# Nanobody edits against a Micrococcaceae antitoxin domain protein

The target was an antitoxin Xre/MbcA/ParS-like toxin-binding domain-containing protein from Micrococcaceae.

Target sequence: MAVPAGPSDQHEAHDAARARSAEPIAALSRALESIDGDVSPQLARAVQARINVVKQIGREFGLLTESEAQAALGQGNATDLPYFGLQYRGETLYPGFLFERSPGGGAPMRVRPLLKDLKKIAGECGWDGQDIVVWMTSPTTWFADHGRPVDHLHEPAKVIAALTDQAGTQW

Starting nanobody (numbered sequentially, like the target): DVQLQASGGGSVQAGGSLRLSCVASQNVSIFKKVGWYRQVPGSQRERVALIFLGVAVYAGSVEGRFTISRDNAKNSIYLQMNNLKPEDSAVYYCRAASDSDYWGQGTQVTVSS

Folding the sequences together gives this model.
């Protein structure tokens, strides 16, 4: 399925009048194609970049809807999860890397405990949850392997320290 | 594009068993979510079972009776349904998802009392 460059998306067959009519790429691309409400090219590129990140997360980690997240967590604590929700197609979607298996290895799953710390740091620095999600998936030299924070979730204290350094840096 | 082919439905007496199969046209391991859903005419499609991060989650009405599994070597997703009840009668749809959702065509399950 081809998507045109820039602010538009070409798969017009996806405009059917259903809940899926907000197909994220097609709906956003149509909004951007009607930029004659004068959306700047810079805004259009930024919106497309965010869409691309959401699609990559879906391919690499999966995305859970609110209903799926609730089913996966059961009665478990979800207090910090909403901060990290991505808005996409009129839904809130949660990257799969926000969750971990319970110690027993089965259901229910749980939200990674480090999210509380990341939320606190982000709030102090004016970052929203989507900013954190982008940061989590961006390579950085802060780690010796020059990898992404998401690749270091097995060592959460280092991820927390990395965000503290990179978001909270003041000279 | 990914195609999913569901099969294994049929008619069975209450208390019986059926095994549903869903074969994907691509390697099923690339999908982060796989599941089975069911729909009775006139109602919304409901989630029966889902695998995510290697963890299976079930609707309360089927827990303990149904088992979802995937077999990457056969590109297949299965639903083993035991101790079937008349209220399990529905069209069953498989689902596989990553950044996009794909659905099978459905297979009818009918449980007679």
């Amino acid at each position: 399925m081809a998507v045109p460059a820039g602010p538009s998306d070409q798969h017009e067959a996806h405009d059917a009048a259903r809940a899926r009519s907000a197909e994220p790429i097609a709906a956003l691309s149509r909004a951007l194609e009607s930029i004659d409400g004068d959306v700047s090219p810079q805004l259009a590129r930024a919106v497309q970049a965010r869409i691309n990140v959401v699609k990559q997360i879906g391919r690499e980690f999966g995305l859970l809807t609110e209903s799926e997240a609730q089913a996966a967590l059961g009665q478990g604590n979800a207090t910090d999860l909403p901060y990290f929700g991505l808005q996409y197609r009129g839904e809130t979607l949660y990257p799969g890397f926000l969750f971990e298996r319970s110690p027993g290895g089965g259901a229910p799953m749980r939200v990674r405990p480090l999210l509380k710390d990341l939320k606190k740091i982000a709030g102090e620095c004016g970052w929203d949850g989507q900013d954190i999600v982008v940061w989590m998936t961006s390579p950085t030299t802060w780690f010796a392997d020059h990898g992404r924070p998401v690749d270091h979730l097995h060592e959460p204290a280092k991820v927390i320290a990395a965000l503290t350094d990179q978001a909270g840096t003041q000279w | 594009d990914v195609q999913l082919q569901a099969s294994g439905g049929g008619s069975v007496q209450a208390g019986g068993s059926l095994r549903l199969s869903c074969v994907a046209s691509q390697n099923v391991s690339i999908f982060k979510k796989v599941g089975w859903y069911r729909q009775v005419p006139g109602s919304q499609r409901e989630r029966v079972a889902l695998i995510f991060l290697g963890v299976a989650v079930y609707a309360g009405s089927v827990e303990g009776r149904f088992t979802i599994s995937r077999d990457n070597a056969k590109n297949s997703i299965y639903l083993q349904m035991n101790n079937l009840k008349p209220e399990d009668s529905a069209v069953y749809y498989c689902r596989a998802a990553s950044d996009s959702d794909y659905w099978g065509q459905g297979t009818q399950v009918t449980v007679s009392s």

All structures and binding effects here came from computation, not experiment.

## Round 1: K32E

The K32E variant, set against the parent sequence, was predicted to be a much weaker binder. The nanobody's K32, in CDR1, had rested against the target's E60, F61 and G62, where a helix runs into a loop. With glutamate there, no reliable pose emerged. Putting a negative charge beside E60 may have caused repulsion, and the edit was dropped.

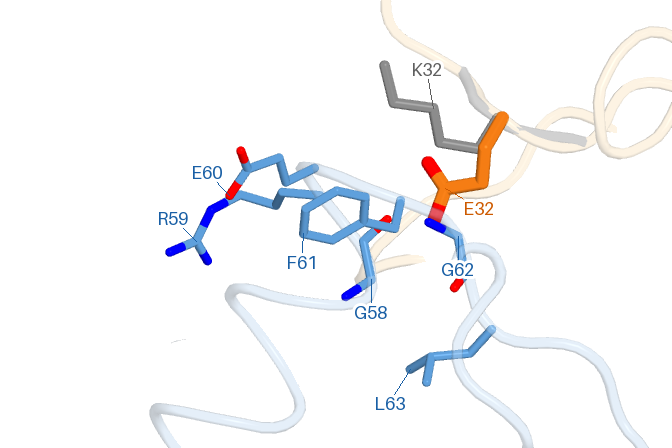
K32E overlaid on the parent pose near target E60, F61 and G62, with the old side chain gray, the new one orange and target residues blue. The close-ups each come from a single predicted structure, whose polar contacts are dashed; a bond that most other predictions lack is treated as absent in the text.

## Round 2: L53T

Following L53T, the target was expected to be bound far worse than by the parent sequence. In CDR2, L53 had packed against target F99 and M109, with its backbone hydrogen-bonded to target R101. The variant could not be placed with confidence. Short, beta-branched threonine perhaps fitted this spot poorly, so leucine stayed.

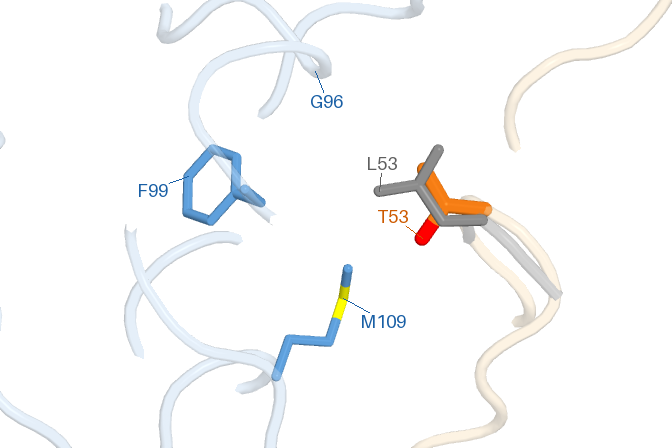
L53T overlaid on the parent pose, with target G96, F99 and M109.

## Round 3: L53Y and V55S

Together, L53Y and V55S sharply weakened predicted affinity and left no dependable pose. Next to L53, the binder's V55 had nestled against the target loop residues R101, G106, A107 and M109. Tyrosine added bulk while serine removed nonpolar surface, and either could have been responsible. Neither was kept.

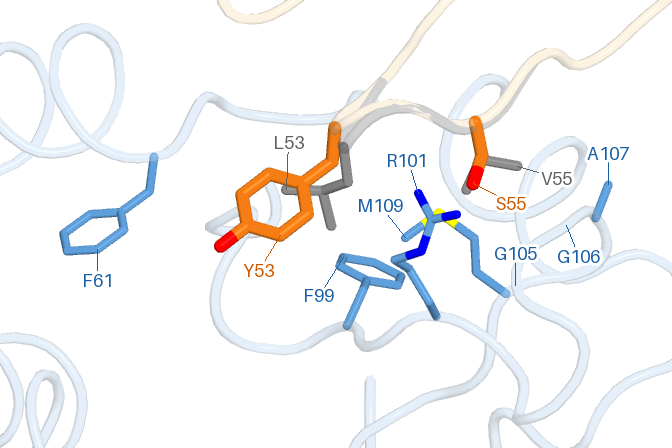
L53Y and V55S overlaid on the parent pose, with target F99, R101, G106, A107 and M109.

## Round 4: V57I

For the V57I variant, predicted affinity rose greatly relative to the parent sequence. This CDR2 valine had touched only A71 on a target helix, whereas isoleucine reached both A71 and A72. Alanines leave room for a larger nonpolar partner, and the extra carbon probably improved the fit. Although binder F52 lost its contact with target G62, this variant became the parent sequence.

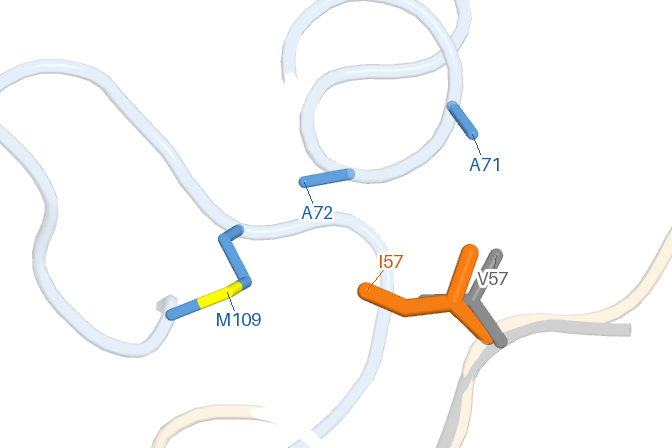
V57I beside target A71, A72 and M109.

## Round 5: D99Q

With D99Q, the binder was expected to bind less tightly. D99 in CDR3 had lain against target K55 and R59 and formed a salt bridge with R59. Glutamine still touched R59 and hydrogen-bonded to it, but gave up the charge pairing and the K55 contact. The hydrogen bond apparently did not make up for those losses, and the edit was set aside.

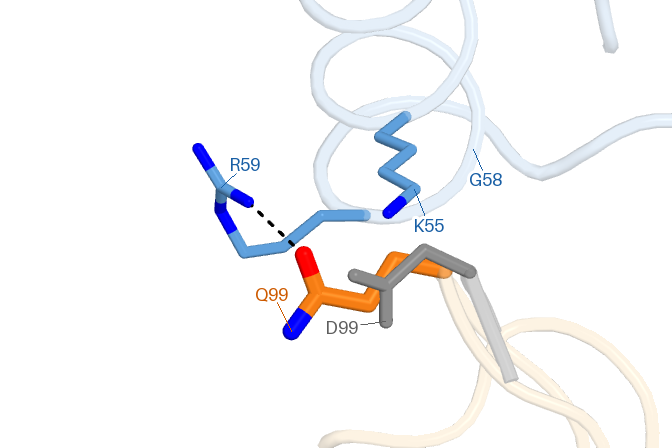
D99Q with target K55, G58 and R59.

## Round 6: L53Q and D99Y

L53Q with D99Y gave what was likely a better binder than the parent sequence. Q53 gave up leucine's packing on target F99 but gained a hydrogen bond to the backbone of target G96, while keeping the M109 contact and the backbone bond to R101. Binder Y99 traded the R59 salt bridge for packing against target K55, G58 and Y88, plus a hydrogen bond to Y88, which sits in a strand.

This round alone could not divide the credit between the edits. Both entered the parent sequence, joining I57.

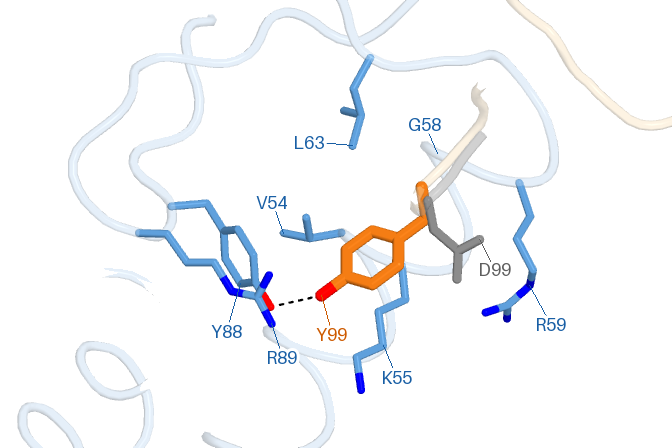
D99Y, with the old binder overlaid on the new pose, near target K55, G58, R59 and Y88.

## Round 7: F52T and R95K

The variant carrying F52T and R95K was modelled as a far weaker binder than the parent sequence, with no trustworthy pose. The F52 ring in CDR2 had by then been sitting among target L64, G96, F99 and M109, and R95 in CDR3 had formed a salt bridge with target E68. Threonine could hardly cover the same hydrophobic patch, while lysine kept the charge but changed its reach and geometry. The effects could not be separated, and both edits were discarded.

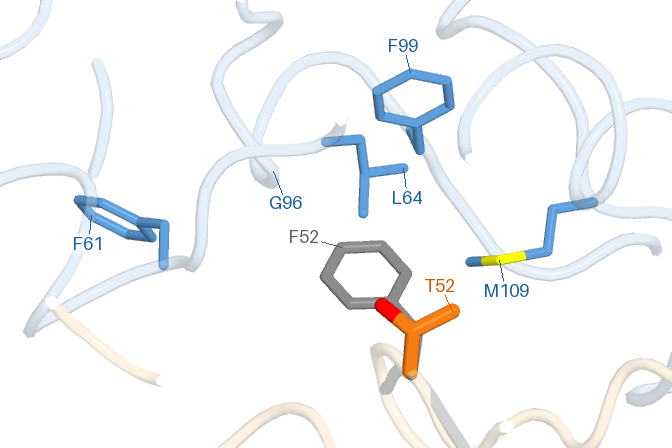
F52T overlaid on the parent pose, with target L64, G96, F99 and M109.

## Round 8: K32Y

After K32Y, the target was predicted to be bound much worse than by the parent sequence. Tyrosine left lysine's contacts with target E60 and F61, settling against G62 and L63 and hydrogen-bonding to the L63 backbone. That new bond seemed a poor trade for a positive side chain near E60. K32 was retained.

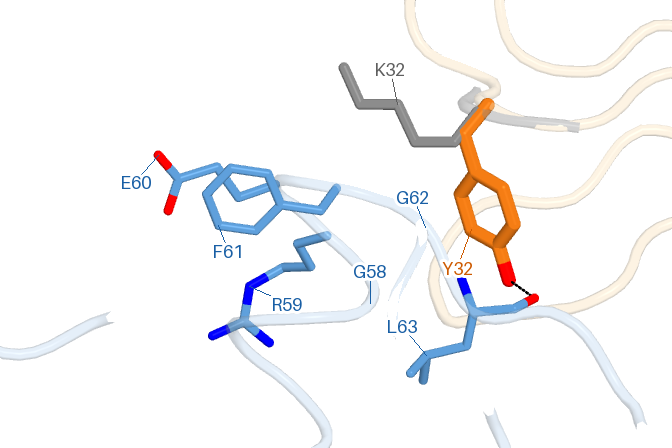
K32Y with target E60, F61, G62 and L63.

## Round 9: Q53E

Q53E weakened computed affinity for the target. Glutamate kept the M109 contact and the backbone bond to R101, but the hydrogen bond to target G96 disappeared, as did binder Y99's contact with target G58. Glutamine's amide can donate a hydrogen bond to a backbone carbonyl and a charged carboxylate cannot, which plausibly explained the decline. Glutamine stayed.

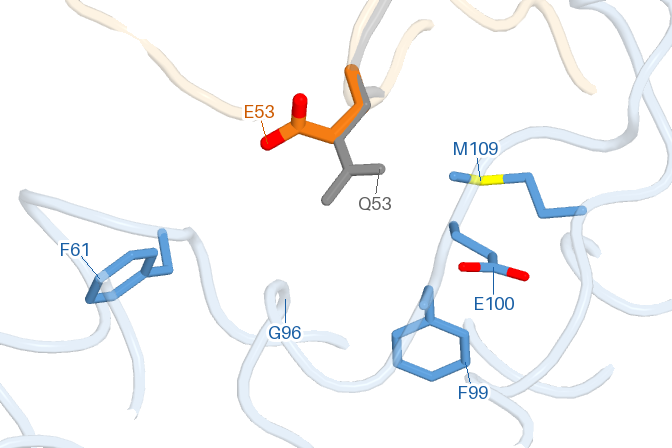
Q53E near target G96, F99, E100 and M109.

## Round 10: F52L and Q53K

For the F52L and Q53K variant, predicted affinity fell steeply, and the pose became uncertain. Leucine offered the target's L64, F99 and M109 less surface than the aromatic ring had, and lysine put a positive charge where the neutral amide had bonded to G96. Either or both could have done the damage, so the parent sequence stood.

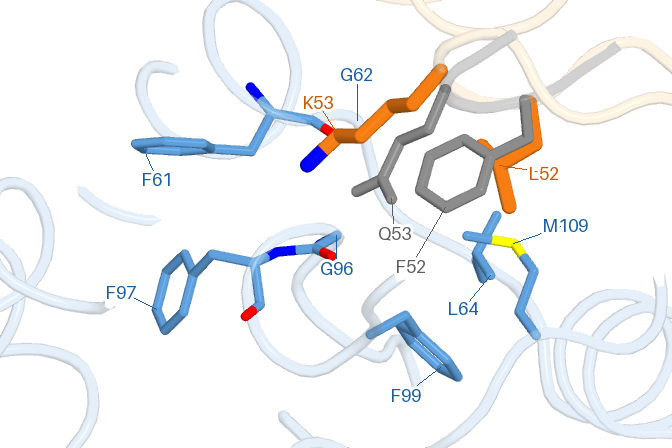
F52L and Q53K overlaid on the parent pose, with target L64, G96, F99 and M109.

## Round 11: L50F

With L50F, the nanobody was expected to bind more tightly. Both leucine and phenylalanine at this CDR2 position packed against target E68, so no new partner explained the gain. The broader ring may have covered the nonpolar part of that glutamate better. F50 joined Q53, I57 and Y99 in the parent sequence.

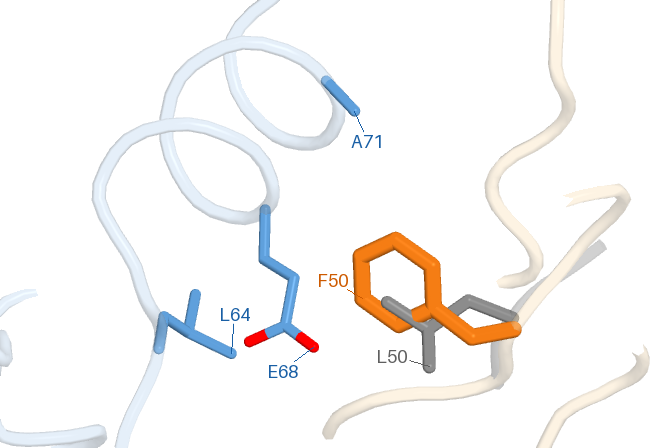
L50F beside target L64, E68 and A71.

## Round 12: G54D

G54D left a binder likely on par with the parent sequence. This CDR2 glycine had only grazed target R101. Despite its opposite charge, aspartate formed no lasting contact with that arginine or any other target residue, and binder Q53 lost its backbone bond to R101. With nothing gained, the edit was not carried forward.

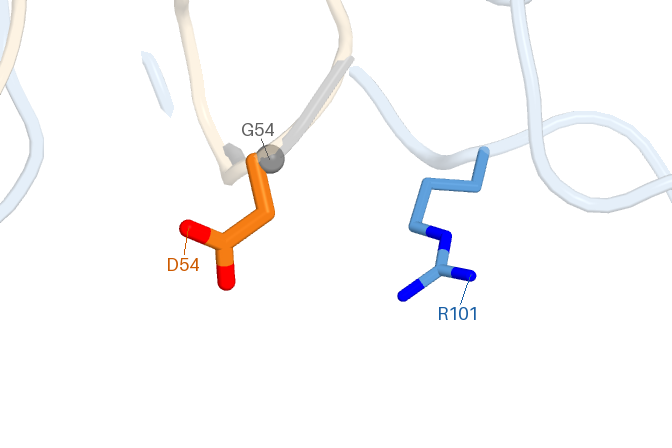
G54D near target R101.

## Round 13: Q53L

The Q53L variant, compared with the parent sequence, was predicted to be a weaker binder. Restoring leucine brought back the packing on target F99 and kept the M109 and R101 contacts, but removed the hydrogen bond to G96. This reversal isolated one edit from round 6 and suggested that the polar bond was worth more than the extra hydrophobic contact. Q53 remained.

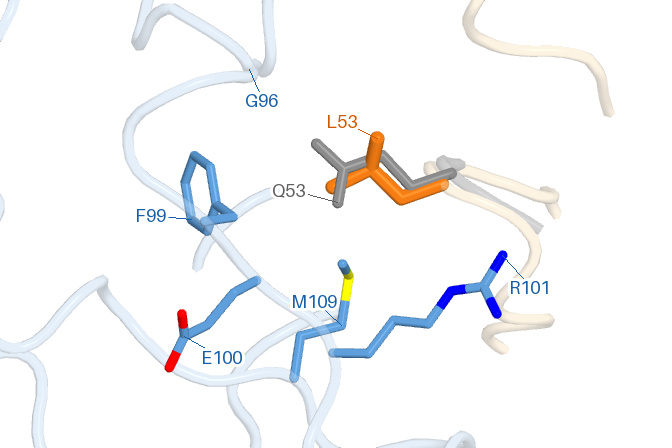
Q53L with target G96, F99, R101 and M109.

## Round 14: Y99S

Following Y99S, the target was expected to be bound about as well as by the parent sequence. In the parent, binder Y99 had packed against target V54 and K55 and hydrogen-bonded to Y88, while serine touched only K55. The tyrosine's additional contacts therefore seemed to add little net benefit, pointing to Q53 as the likelier source of the round 6 gain. Y99 stayed, since serine offered no advantage.

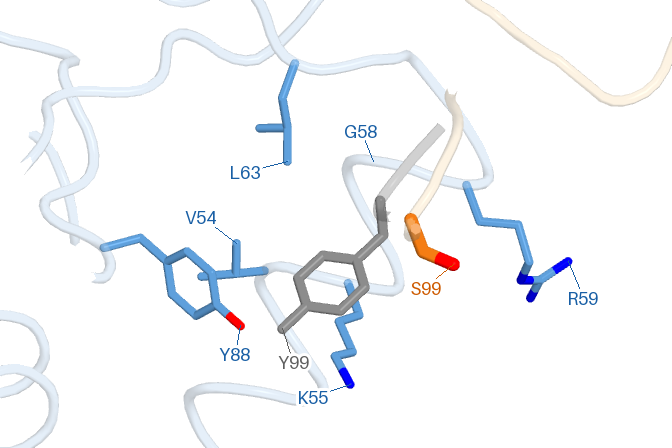
Y99S with target V54, K55 and Y88.

## Round 15: Q53R

Q53R greatly weakened modelled affinity, and the binder shifted on the target. Arginine touched target G96 but lost glutamine's hydrogen bonds and its M109 contact, and its charge came close to target R112. Binder K33 also parted from target L64, and binder F52 from target F99. Repulsion and added length probably disturbed the fit, and the edit was rejected.

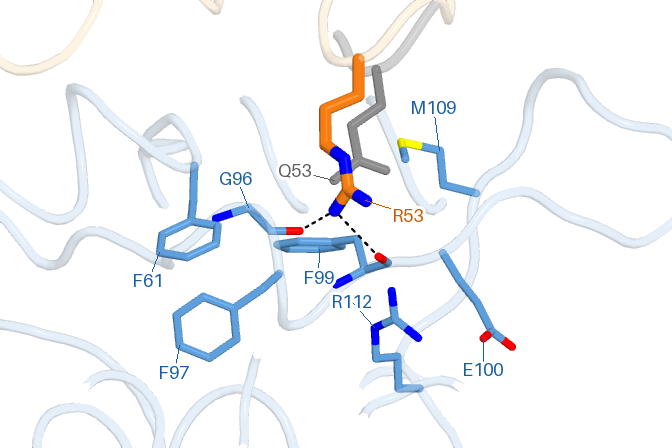
Q53R near target G96, F99, M109 and R112.

## Round 16: K32L

For the K32L variant, predicted affinity fell far below that of the parent sequence. Leucine touched target E60, F61 and G62 just as lysine had, yet binder K33 lost its contact with target L64, and binder F52 its contact with target F99. Every replacement tried for K32 removed the positive charge and fared badly, suggesting that the charge mattered even without a modelled salt bridge to E60. The edit was not kept.

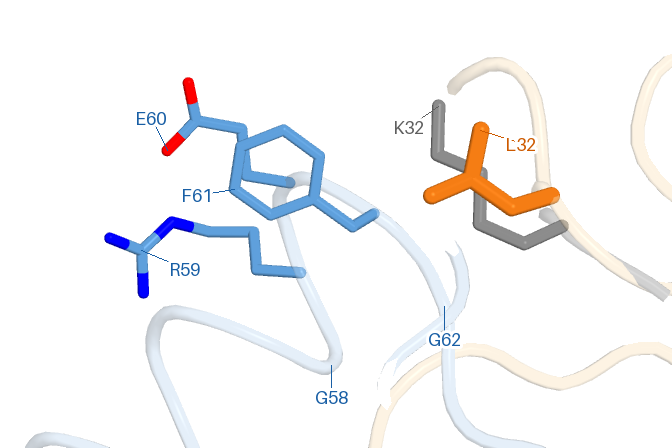
K32L with target E60, F61 and G62.

## The final design and what the predictions favored

The best design was the round 11 sequence, carrying L50F, L53Q, V57I and D99Y. It had a confidently modelled interface and was predicted to bind far better than the starting nanobody.

Final sequence: DVQLQASGGGSVQAGGSLRLSCVASQNVSIFKKVGWYRQVPGSQRERVAFIFQGVAIYAGSVEGRFTISRDNAKNSIYLQMNNLKPEDSAVYYCRAASYSDYWGQGTQVTVSS

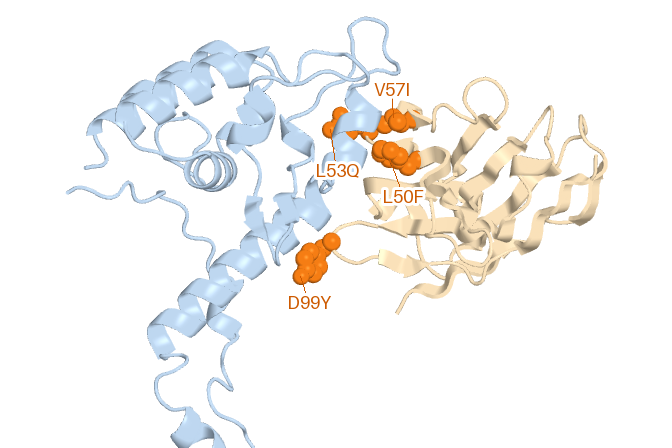
The final complex, with the target pale blue, the binder pale orange and the side chains changed from the start as orange spheres.

The predictions favored generous nonpolar side chains in CDR2: I57 against target A71 and A72, and F50 against target E68. Binder F52 covered the target's L64, F99 and M109 patch, and V55 met the loop from R101 to M109. Both looked worth preserving, although they were only changed in paired edits.

Target E68 also anchored salt bridges from binder K33 and R95, while framework R47 hydrogen-bonded to target S67. K33 and R47 were never varied, and R95 never alone, so the case for keeping them rested mainly on their contacts.

Binder position 99 was more forgiving, with serine matching tyrosine, though glutamine had done worse than aspartate. An acid at position 54 brought no benefit. The clearest polar preferences were lysine at 32, beside target E60, and neutral glutamine at 53, bonded to the target's G96 backbone. The predictions argued against replacing K32 with an acidic, aromatic or aliphatic residue, and against threonine or a charge at 53, especially arginine near target R112.